# An antibody against a bacterial nucleotidyl transferase domain

A phenylalanine on a target helix lay at the heart of this site, touched by both chains of an antibody Fv. The target was a bacterial polymerase nucleotidyl transferase domain-containing protein. Every structure and every effect on binding described here was computed, not measured.

Target sequence: MPAINEIMAKRDQILSTAAQYKFFNVRLFGSVLREEEKTESDIDFLVECGEDCSLFDLISLKYDLEEILGRKIDVVTPDSVHWTLKDKILQEARPI

Starting antibody: VH: QVQLQESGPGLVKPSQTLSLTCSFSGFSLIIIAYIIGWIRQPSGKGLEWLAYIDYLDSILYNPSLKSRLTISKDTSKNQVSLKITSVTAADTAVYFCARLDRNGRMYWGQGTLVTVSS VL: DIQMTQSTSSLSASVGDRVTITCRASQRINNFLAWYQQKPGKAVKLLIYYASRLQSGVPSRFSGSGSGTDYTLTISSLQQEDFATYFCQQRGSPQFTFGQGTKLEIK

Backbone model:
């Protein structure tokens, strides 16, 4: 099953989990969005948070999504990525 | 690859302020998110978390010690510092700094011993 | 806040033994628990994160289990280099707290 289908099958659970940590605007980017993922590729999520965004919350969301999806997950915010990649990620990312 | 080094006074007299510095290097160009924290360990005892500061300057202190702690970051020197005021013998410990990355990996310094003694 | 209890402060065992170290949280921590190894004069080493996930480079004889409030570190066949002190740590709240440690000694 393509990873995008697994993600969409669990969309409500993913959004609910992100909201538990006060993240919103959950988007996909990277190879899963381009259907270029390999079995061991990370699933890349871009999320947004308010002023009180914590790295602990990002790590917690990452771990919870890995349990839900059974795959390696990378979770970033616009402020947590290197500036050379930020515009590309924002341009590419699409809502789930 | 990520390296942390604690620097401290070794010996501090009671009632004085203990100042510690963590210097770090080995950053990935892709990853900038981090938390730097301070943990201490009295001789033969467990680990006690003190304070942390993140890449957005958000700070948290251990509530039992909060009134005596100040954590700060100097990005130009790539350093994080901790001050503990009004020290007593109970503050004698090995002090570690540690870095948590966005993948949940924790990198520890080697620790620096601080003794509070007359 | 969340207290972490390791009820056993010291364990004696022989090379080859199966060893189990336990850790209890005062409230549920949803598997946000790490296990660390510390040898005298050495840096603290992460073994297990998220209750059961093995850190890269850690031998497969180490495993973690548990949920809710009760968590376990298991060493399936003890090696000479495994004699050390082991700490649990909760990472599910802003206040990091550690267990008291369990010292694993050679019998």

Residues are numbered sequentially along each chain, not by an antibody scheme. At the start, the target's F56 was surrounded by heavy-chain I35, Y52 and L100 and light-chain F96. Light-chain aromatic residues covered the target's Y63, while heavy-chain I32 and Y55 met its loop at S80. Each candidate was compared with the reference, meaning the best design up to that point.

## The heavy chain near the target's L55

In the presence of heavy-chain R102K and light-chain R53V, predicted binding appeared diminished. Heavy-chain R102 had formed a salt bridge with the target's D74, and light-chain R53 had paired with its E66 and E67. Lysine keeps a positive charge whereas valine cannot pair with an acid, but this candidate had no reliable pose from which to read a cause. The starting design remained the reference.

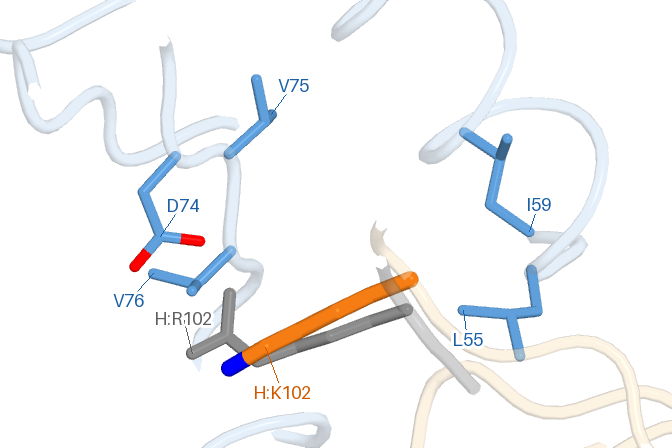
Heavy-chain R102K is laid onto the earlier pose near target L55, I59 and D74, with the old side chain gray, the new one orange and target residues blue. In every panel, a dashed line is a polar contact in that particular model; the text follows the consensus of the predictions, so the two can differ.

With heavy-chain Y55W and R102I introduced, predicted affinity rose sharply. The tryptophan kept the tyrosine's contact with the target's S80 and added a hydrogen bond to the backbone of its D79. The isoleucine gave up the salt bridge to target D74 and rested against target L55, which heavy-chain L100 now reached too. Heavy-chain I32 also gained a backbone hydrogen bond with target S80. Better nonpolar packing and backbone pairing plausibly outweighed the lost charge pair, though neither mutation was tested alone. Both were carried forward.

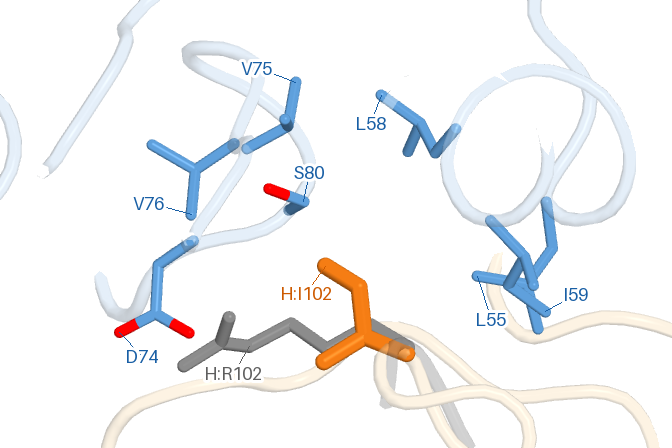
Heavy-chain R102I is shown with target L55, L58, I59 and D74.

For heavy-chain I31S with I102Y, computed binding was far lower. In the reference, heavy-chain I31 had only grazed the target's V76, S80 and V81, while I102 lay against target L55. Tyrosine may have been too bulky there, but no dependable pose emerged to show it, and both mutations were dropped.

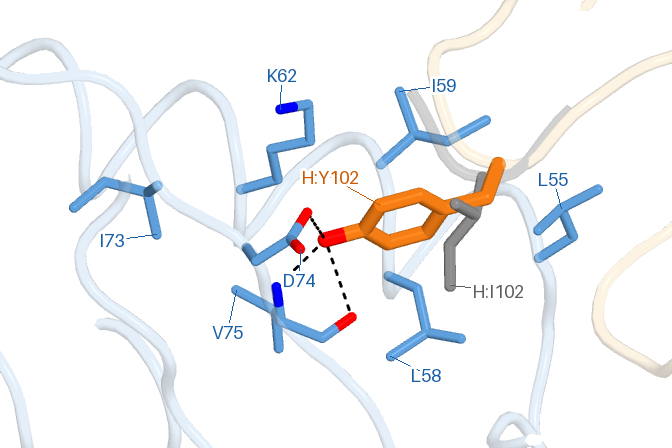
Heavy-chain I102Y is shown with target L55, L58, I59 and K62.

Had heavy-chain A33N and I102H been adopted, the target would have been held far more weakly, by prediction. The alanine had touched the target's S80 and the isoleucine its L55. Both replacements were more polar and may have been costly to bury, although the complex could not be modelled with confidence.

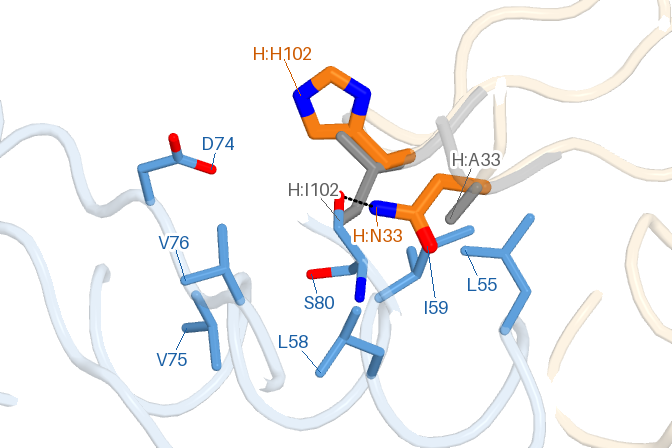
Heavy-chain I102H and A33N appear beside target L55, L58 and S80.

Heavy-chain W55N with light-chain R53I was predicted to impair binding severely. The pair removed the ring that met the target's D79 and S80, along with the charge that paired with its E66 and E67. Asparagine could hardly cover the same surface as tryptophan, but the new contacts were uncertain and the blame could not be divided. The reference stood.

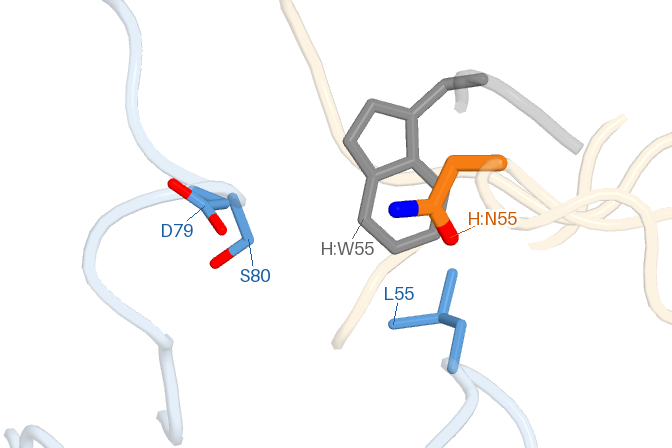
Heavy-chain W55N is shown with target L55, D79 and S80.

## Along the helix bearing the target's Y63

Carrying light-chain F32L and R91S, the binder formed a stronger modelled interaction than the reference did. The phenylalanine had by now only brushed the target's S60, and the leucine brushed both I59 and S60. The arginine had lacked a steady partner, and the serine just reached target F56. Elsewhere, heavy-chain I31 settled onto target V76, heavy-chain I102 shifted from target L55 to L58, and heavy-chain A33 left target S80. With direct contacts so faint, the smaller side chains may have helped by letting the antibody seat differently. This candidate became the reference.

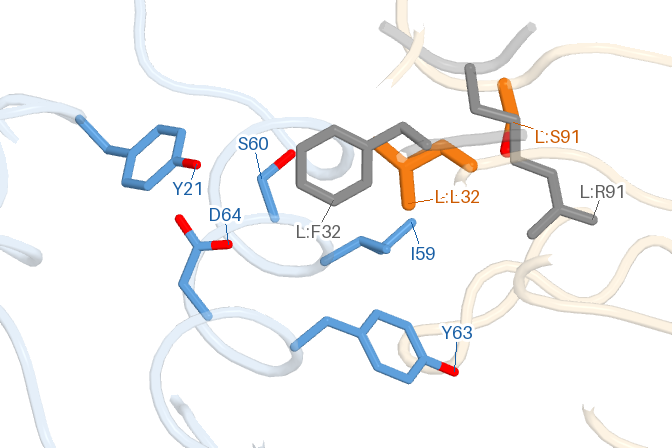
Light-chain F32L and R91S appear with target I59, S60 and Y63.

In the presence of heavy-chain L29K and N103L, predicted binding appeared unaffected. Lysine skimmed the target's H82 just as leucine had. At heavy-chain 103, leucine lost the hydrogen bond to target K62 but still lay against it and kept a backbone hydrogen bond to target Y63. The side-chain bond therefore seemed dispensable. Neither mutation was kept.

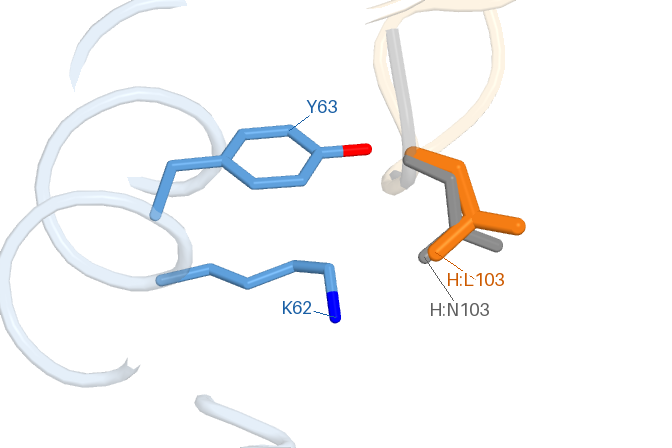
Heavy-chain N103L is shown with target K62 and Y63.

With heavy-chain I102E and light-chain Y50L and R53H introduced, computed affinity fell steeply. Packing on the target's L58 gave way to glancing contacts between the glutamate and target L55, I59 and K62. Both light-chain positions let go of target Y63, and the salt bridge to target E66 disappeared. A charge beside nonpolar residues and a less covered tyrosine could each have contributed, and the reference was unchanged.

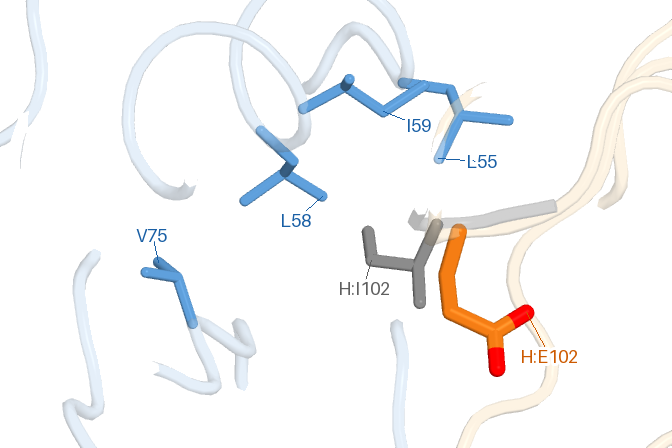
Heavy-chain I102E appears among target L55, L58, I59 and V75.

For light-chain L32I with Y50F, predicted binding was steady. The isoleucine packed against the target's F56 and I59, where leucine had made only light contact with the helix. The phenylalanine kept target Y63 and added I59, suggesting that a ring could serve here without its hydroxyl. The extra contacts brought no evident benefit, and the pair was set aside.

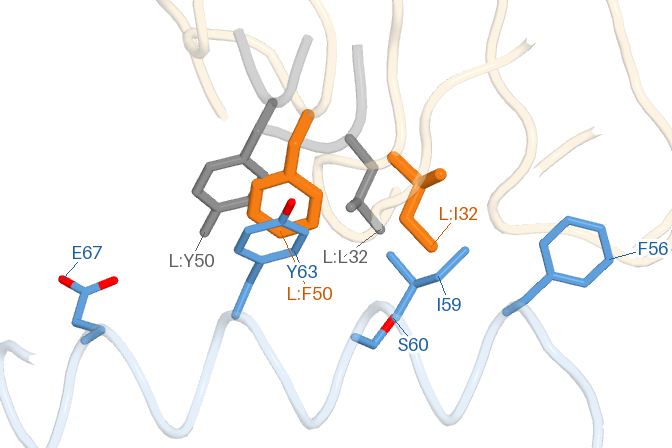
Light-chain L32I and Y50F are shown with target F56, I59 and Y63.

## Heavy-chain CDR1 and CDR2 and the target's S80 loop

Had heavy-chain I32L and L56S been adopted, the expected hold on the target would have been about equally tight. Leucine reproduced the isoleucine's packing on the target's S80, V81 and H82, as well as its backbone hydrogen bond, as one might expect of an isomer. Serine largely withdrew from target D79, so that contact seemed to contribute little.

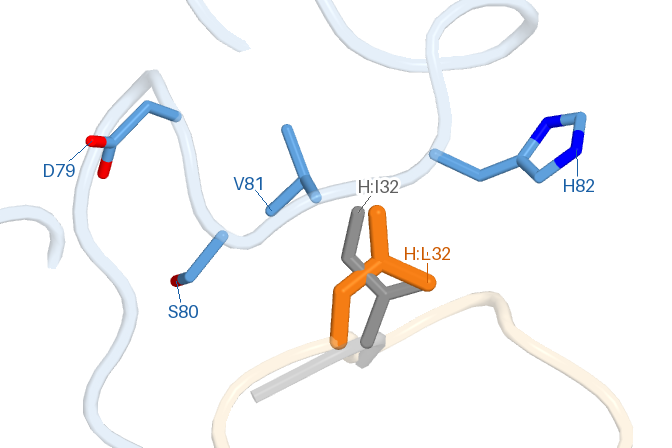
Heavy-chain I32L is shown beside target D79, S80, V81 and H82.

Heavy-chain Y34F and I102L with light-chain Y50Q probably impaired binding, according to the prediction. Heavy-chain 34 stayed at the fringe of the target's L55, and the new leucine touched target L55 as well as L58. Glutamine still met target Y63, but light-chain R53 no longer did. Poorer cover of that tyrosine was one possible cause, though the changed shape at heavy-chain 102 could not be excluded. The reference was retained.

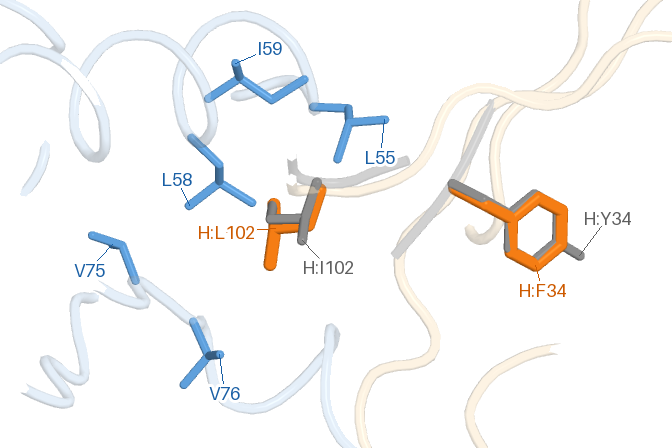
Heavy-chain I102L and Y34F appear with target L55, L58 and I59.

Carrying heavy-chain I30S and W55Y and light-chain F96L, the binder formed a far weaker predicted interaction than the reference. Heavy-chain I30 had paired backbones with the target's H82 and leaned on its L85, and serine did neither. Tyrosine kept target S80 but lost the tryptophan's contacts with target L55 and the D79 backbone. Light-chain 96 still packed on target F56, so the heavy-chain mutations were the likelier causes. None was kept from this candidate.

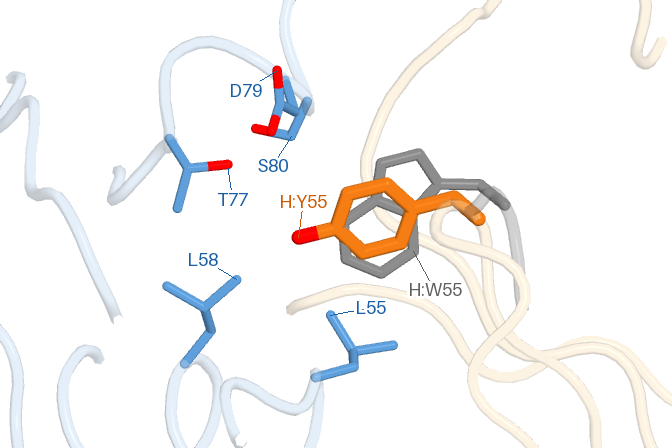
Heavy-chain W55Y is shown with target L55, D79 and S80.

In the presence of heavy-chain Y34D and Y52R, modelled binding appeared unchanged. Aspartate, like the tyrosine before it, hardly reached the target's L55, and arginine took over the packing on its F56. An arginine's long chain and flat charged group can lie against a ring, which may explain the tolerance. The reference stayed as it was.

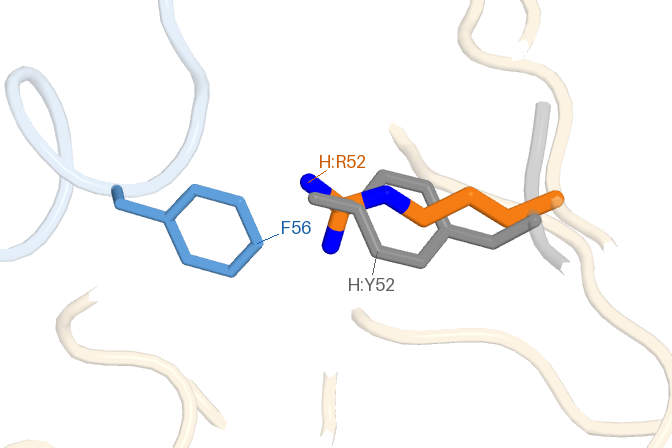
Heavy-chain Y52R is shown beside target F56.

With heavy-chain L29K and L56R introduced, predicted affinity held steady. The lysine again only skimmed the target's H82. Where leucine had simply touched target D79, arginine added a salt bridge to it and a hydrogen bond to the backbone of target C53. Such bonds must repay the cost of shedding water, and heavy-chain I31 also lost target V76, so gains and losses may have cancelled. The pair was not carried forward.

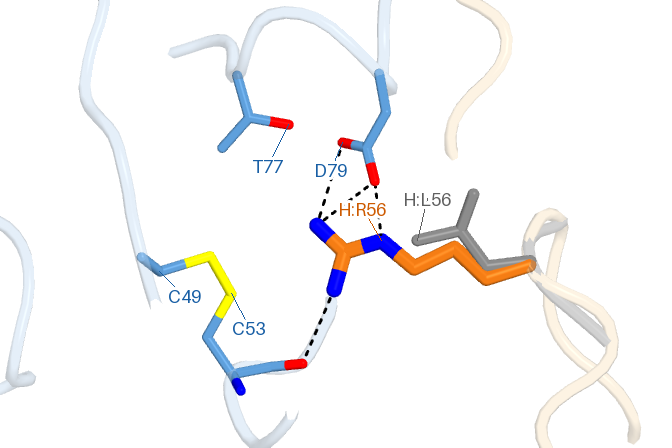
Heavy-chain L56R appears with target C53, T77 and D79.

For heavy-chain I30S, I32S and W55Y together, computed binding was lower. The serines lost the backbone hydrogen bonds to the target's H82 and S80 and most of the packing around them, while tyrosine again gave up target L55 and D79. Backbone bonds use no side-chain atoms, so the isoleucines had probably helped hold the loop in position. The contacts did not explain why this loss was milder than the earlier one involving I30S and W55Y. The reference stood.

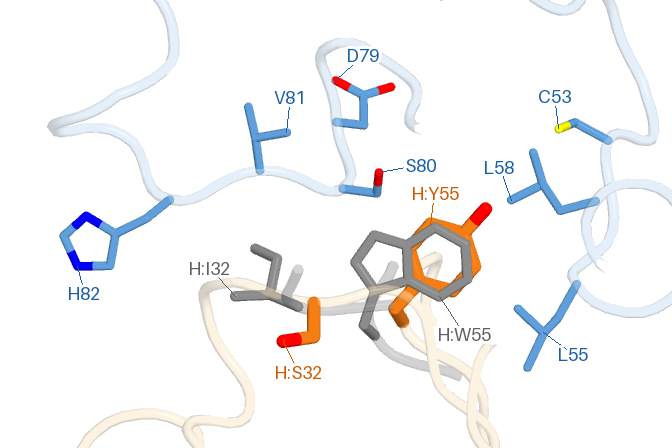
Heavy-chain W55Y and I32S are shown with target L55, D79, S80 and H82.

## From the target's C53 past F56 to Y63

Had heavy-chain I31S and L100W and light-chain P94Y been adopted, the predicted grip would have been far weaker. Serine lost the target's V76, and tryptophan kept only F56 of the target L55, F56 and I59 that leucine had touched. The tyrosine, replacing a proline that grazed target F56, bonded to the backbone of target D52 and C53 and packed on S54. Yet heavy-chain I30 and I32 both lost their backbone hydrogen bonds, suggesting that added bulk, the missing isoleucine or both had displaced their loop.

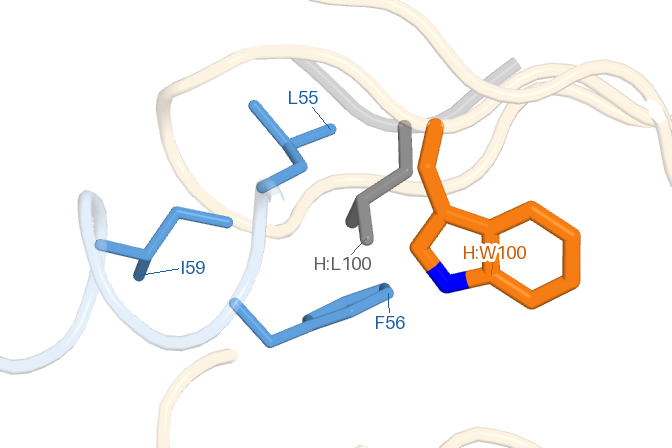
Heavy-chain L100W is shown with target L55, F56 and I59.

Heavy-chain S58R with light-chain G92L and F96L was predicted to improve binding. Neither the serine nor the glycine had made a steady contact. Now arginine hydrogen-bonded to the backbone of the target's C53, and light-chain L92 lightly touched target F56 and S60, while light-chain L96 maintained the packing on F56. Further off, heavy-chain I102 regained target L55, light-chain L32 met target Y63, and light-chain Y50 bonded to target E67. The gain may have come from several small adjustments, with no single mutation isolated. All three entered the reference.

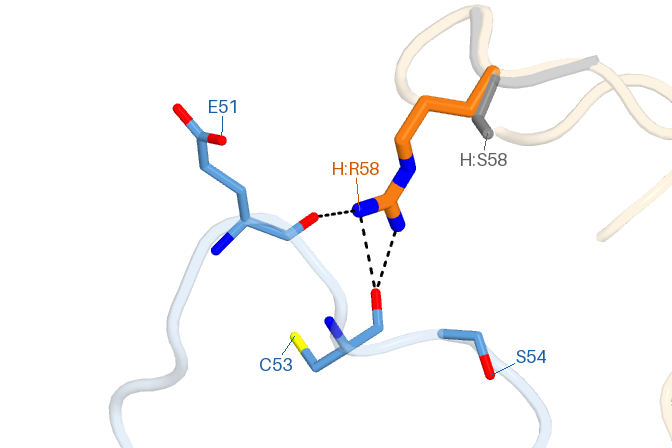
Heavy-chain S58R appears beside target E51, C53 and S54.

Carrying heavy-chain N103Q and light-chain R53L, the binder formed a modelled interaction that roughly matched the reference. Glutamine lost the hydrogen bond to the target's K62 but kept the backbone bond to its Y63. Leucine gave up the salt bridge to target E66 and most of the contact with Y63, but also removed a positive charge close to target K62 and K72. Lost attraction and relieved repulsion may have balanced, and neither mutation was adopted.

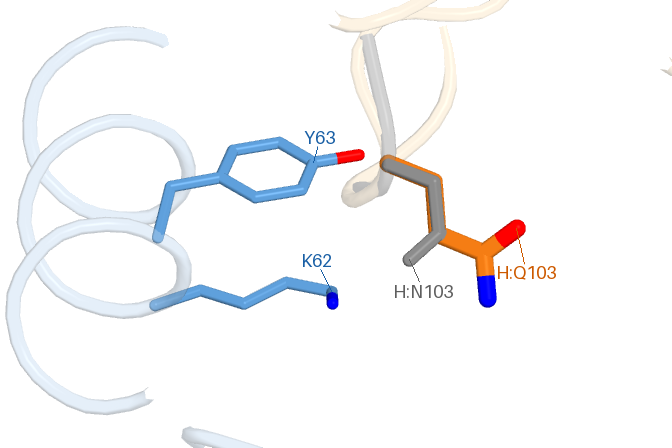
Heavy-chain N103Q is shown with target K62 and Y63.

## The interface as a whole

The best design carried heavy-chain Y55W, S58R and R102I and light-chain F32L, R91S, G92L and F96L. It was predicted to bind far better than the start, with a confidently modelled interface.

Final antibody: VH: QVQLQESGPGLVKPSQTLSLTCSFSGFSLIIIAYIIGWIRQPSGKGLEWLAYIDWLDRILYNPSLKSRLTISKDTSKNQVSLKITSVTAADTAVYFCARLDINGRMYWGQGTLVTVSS VL: DIQMTQSTSSLSASVGDRVTITCRASQRINNLLAWYQQKPGKAVKLLIYYASRLQSGVPSRFSGSGSGTDYTLTISSLQQEDFATYFCQQSLSPQLTFGQGTKLEIK

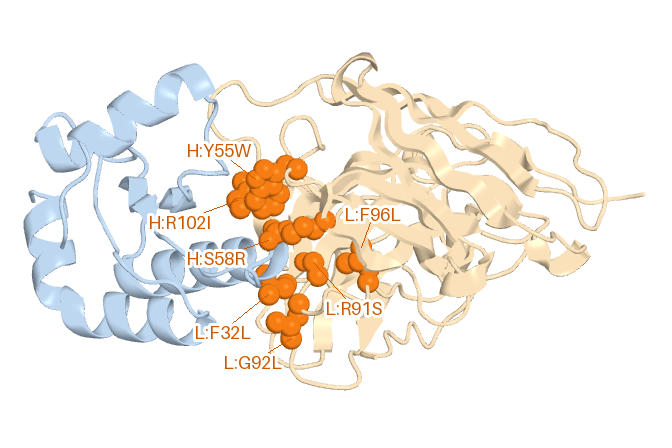
The final complex is shown with the target pale blue, the binder pale orange and side chains that differ from the start as orange spheres.

The predictions favored covering the target's L55, F56 and L58 with medium-sized nonpolar side chains, as at heavy-chain I35, L100 and I102 and light-chain L96. Along the target's D79 to H82 loop, they favored tryptophan at heavy-chain 55 and branched nonpolar residues at heavy-chain 30 and 32, where backbones paired. An aromatic ring at light-chain 50 suited the target's Y63. Smaller residues at light-chain 32 and 91, and arginine at heavy-chain 58, were favored as parts of combinations.

The predictions disfavored candidates with serine at heavy-chain 30 to 32, a charged or aromatic residue at heavy-chain 102, or tryptophan at heavy-chain 100, though each came with other mutations. Heavy-chain 29, 52, 56 and 103 tolerated the replacements tried. Overall, new polar contacts were no guarantee of better predicted binding, and the favored designs kept both the nonpolar cover of the helix and the backbone pairing with the loop.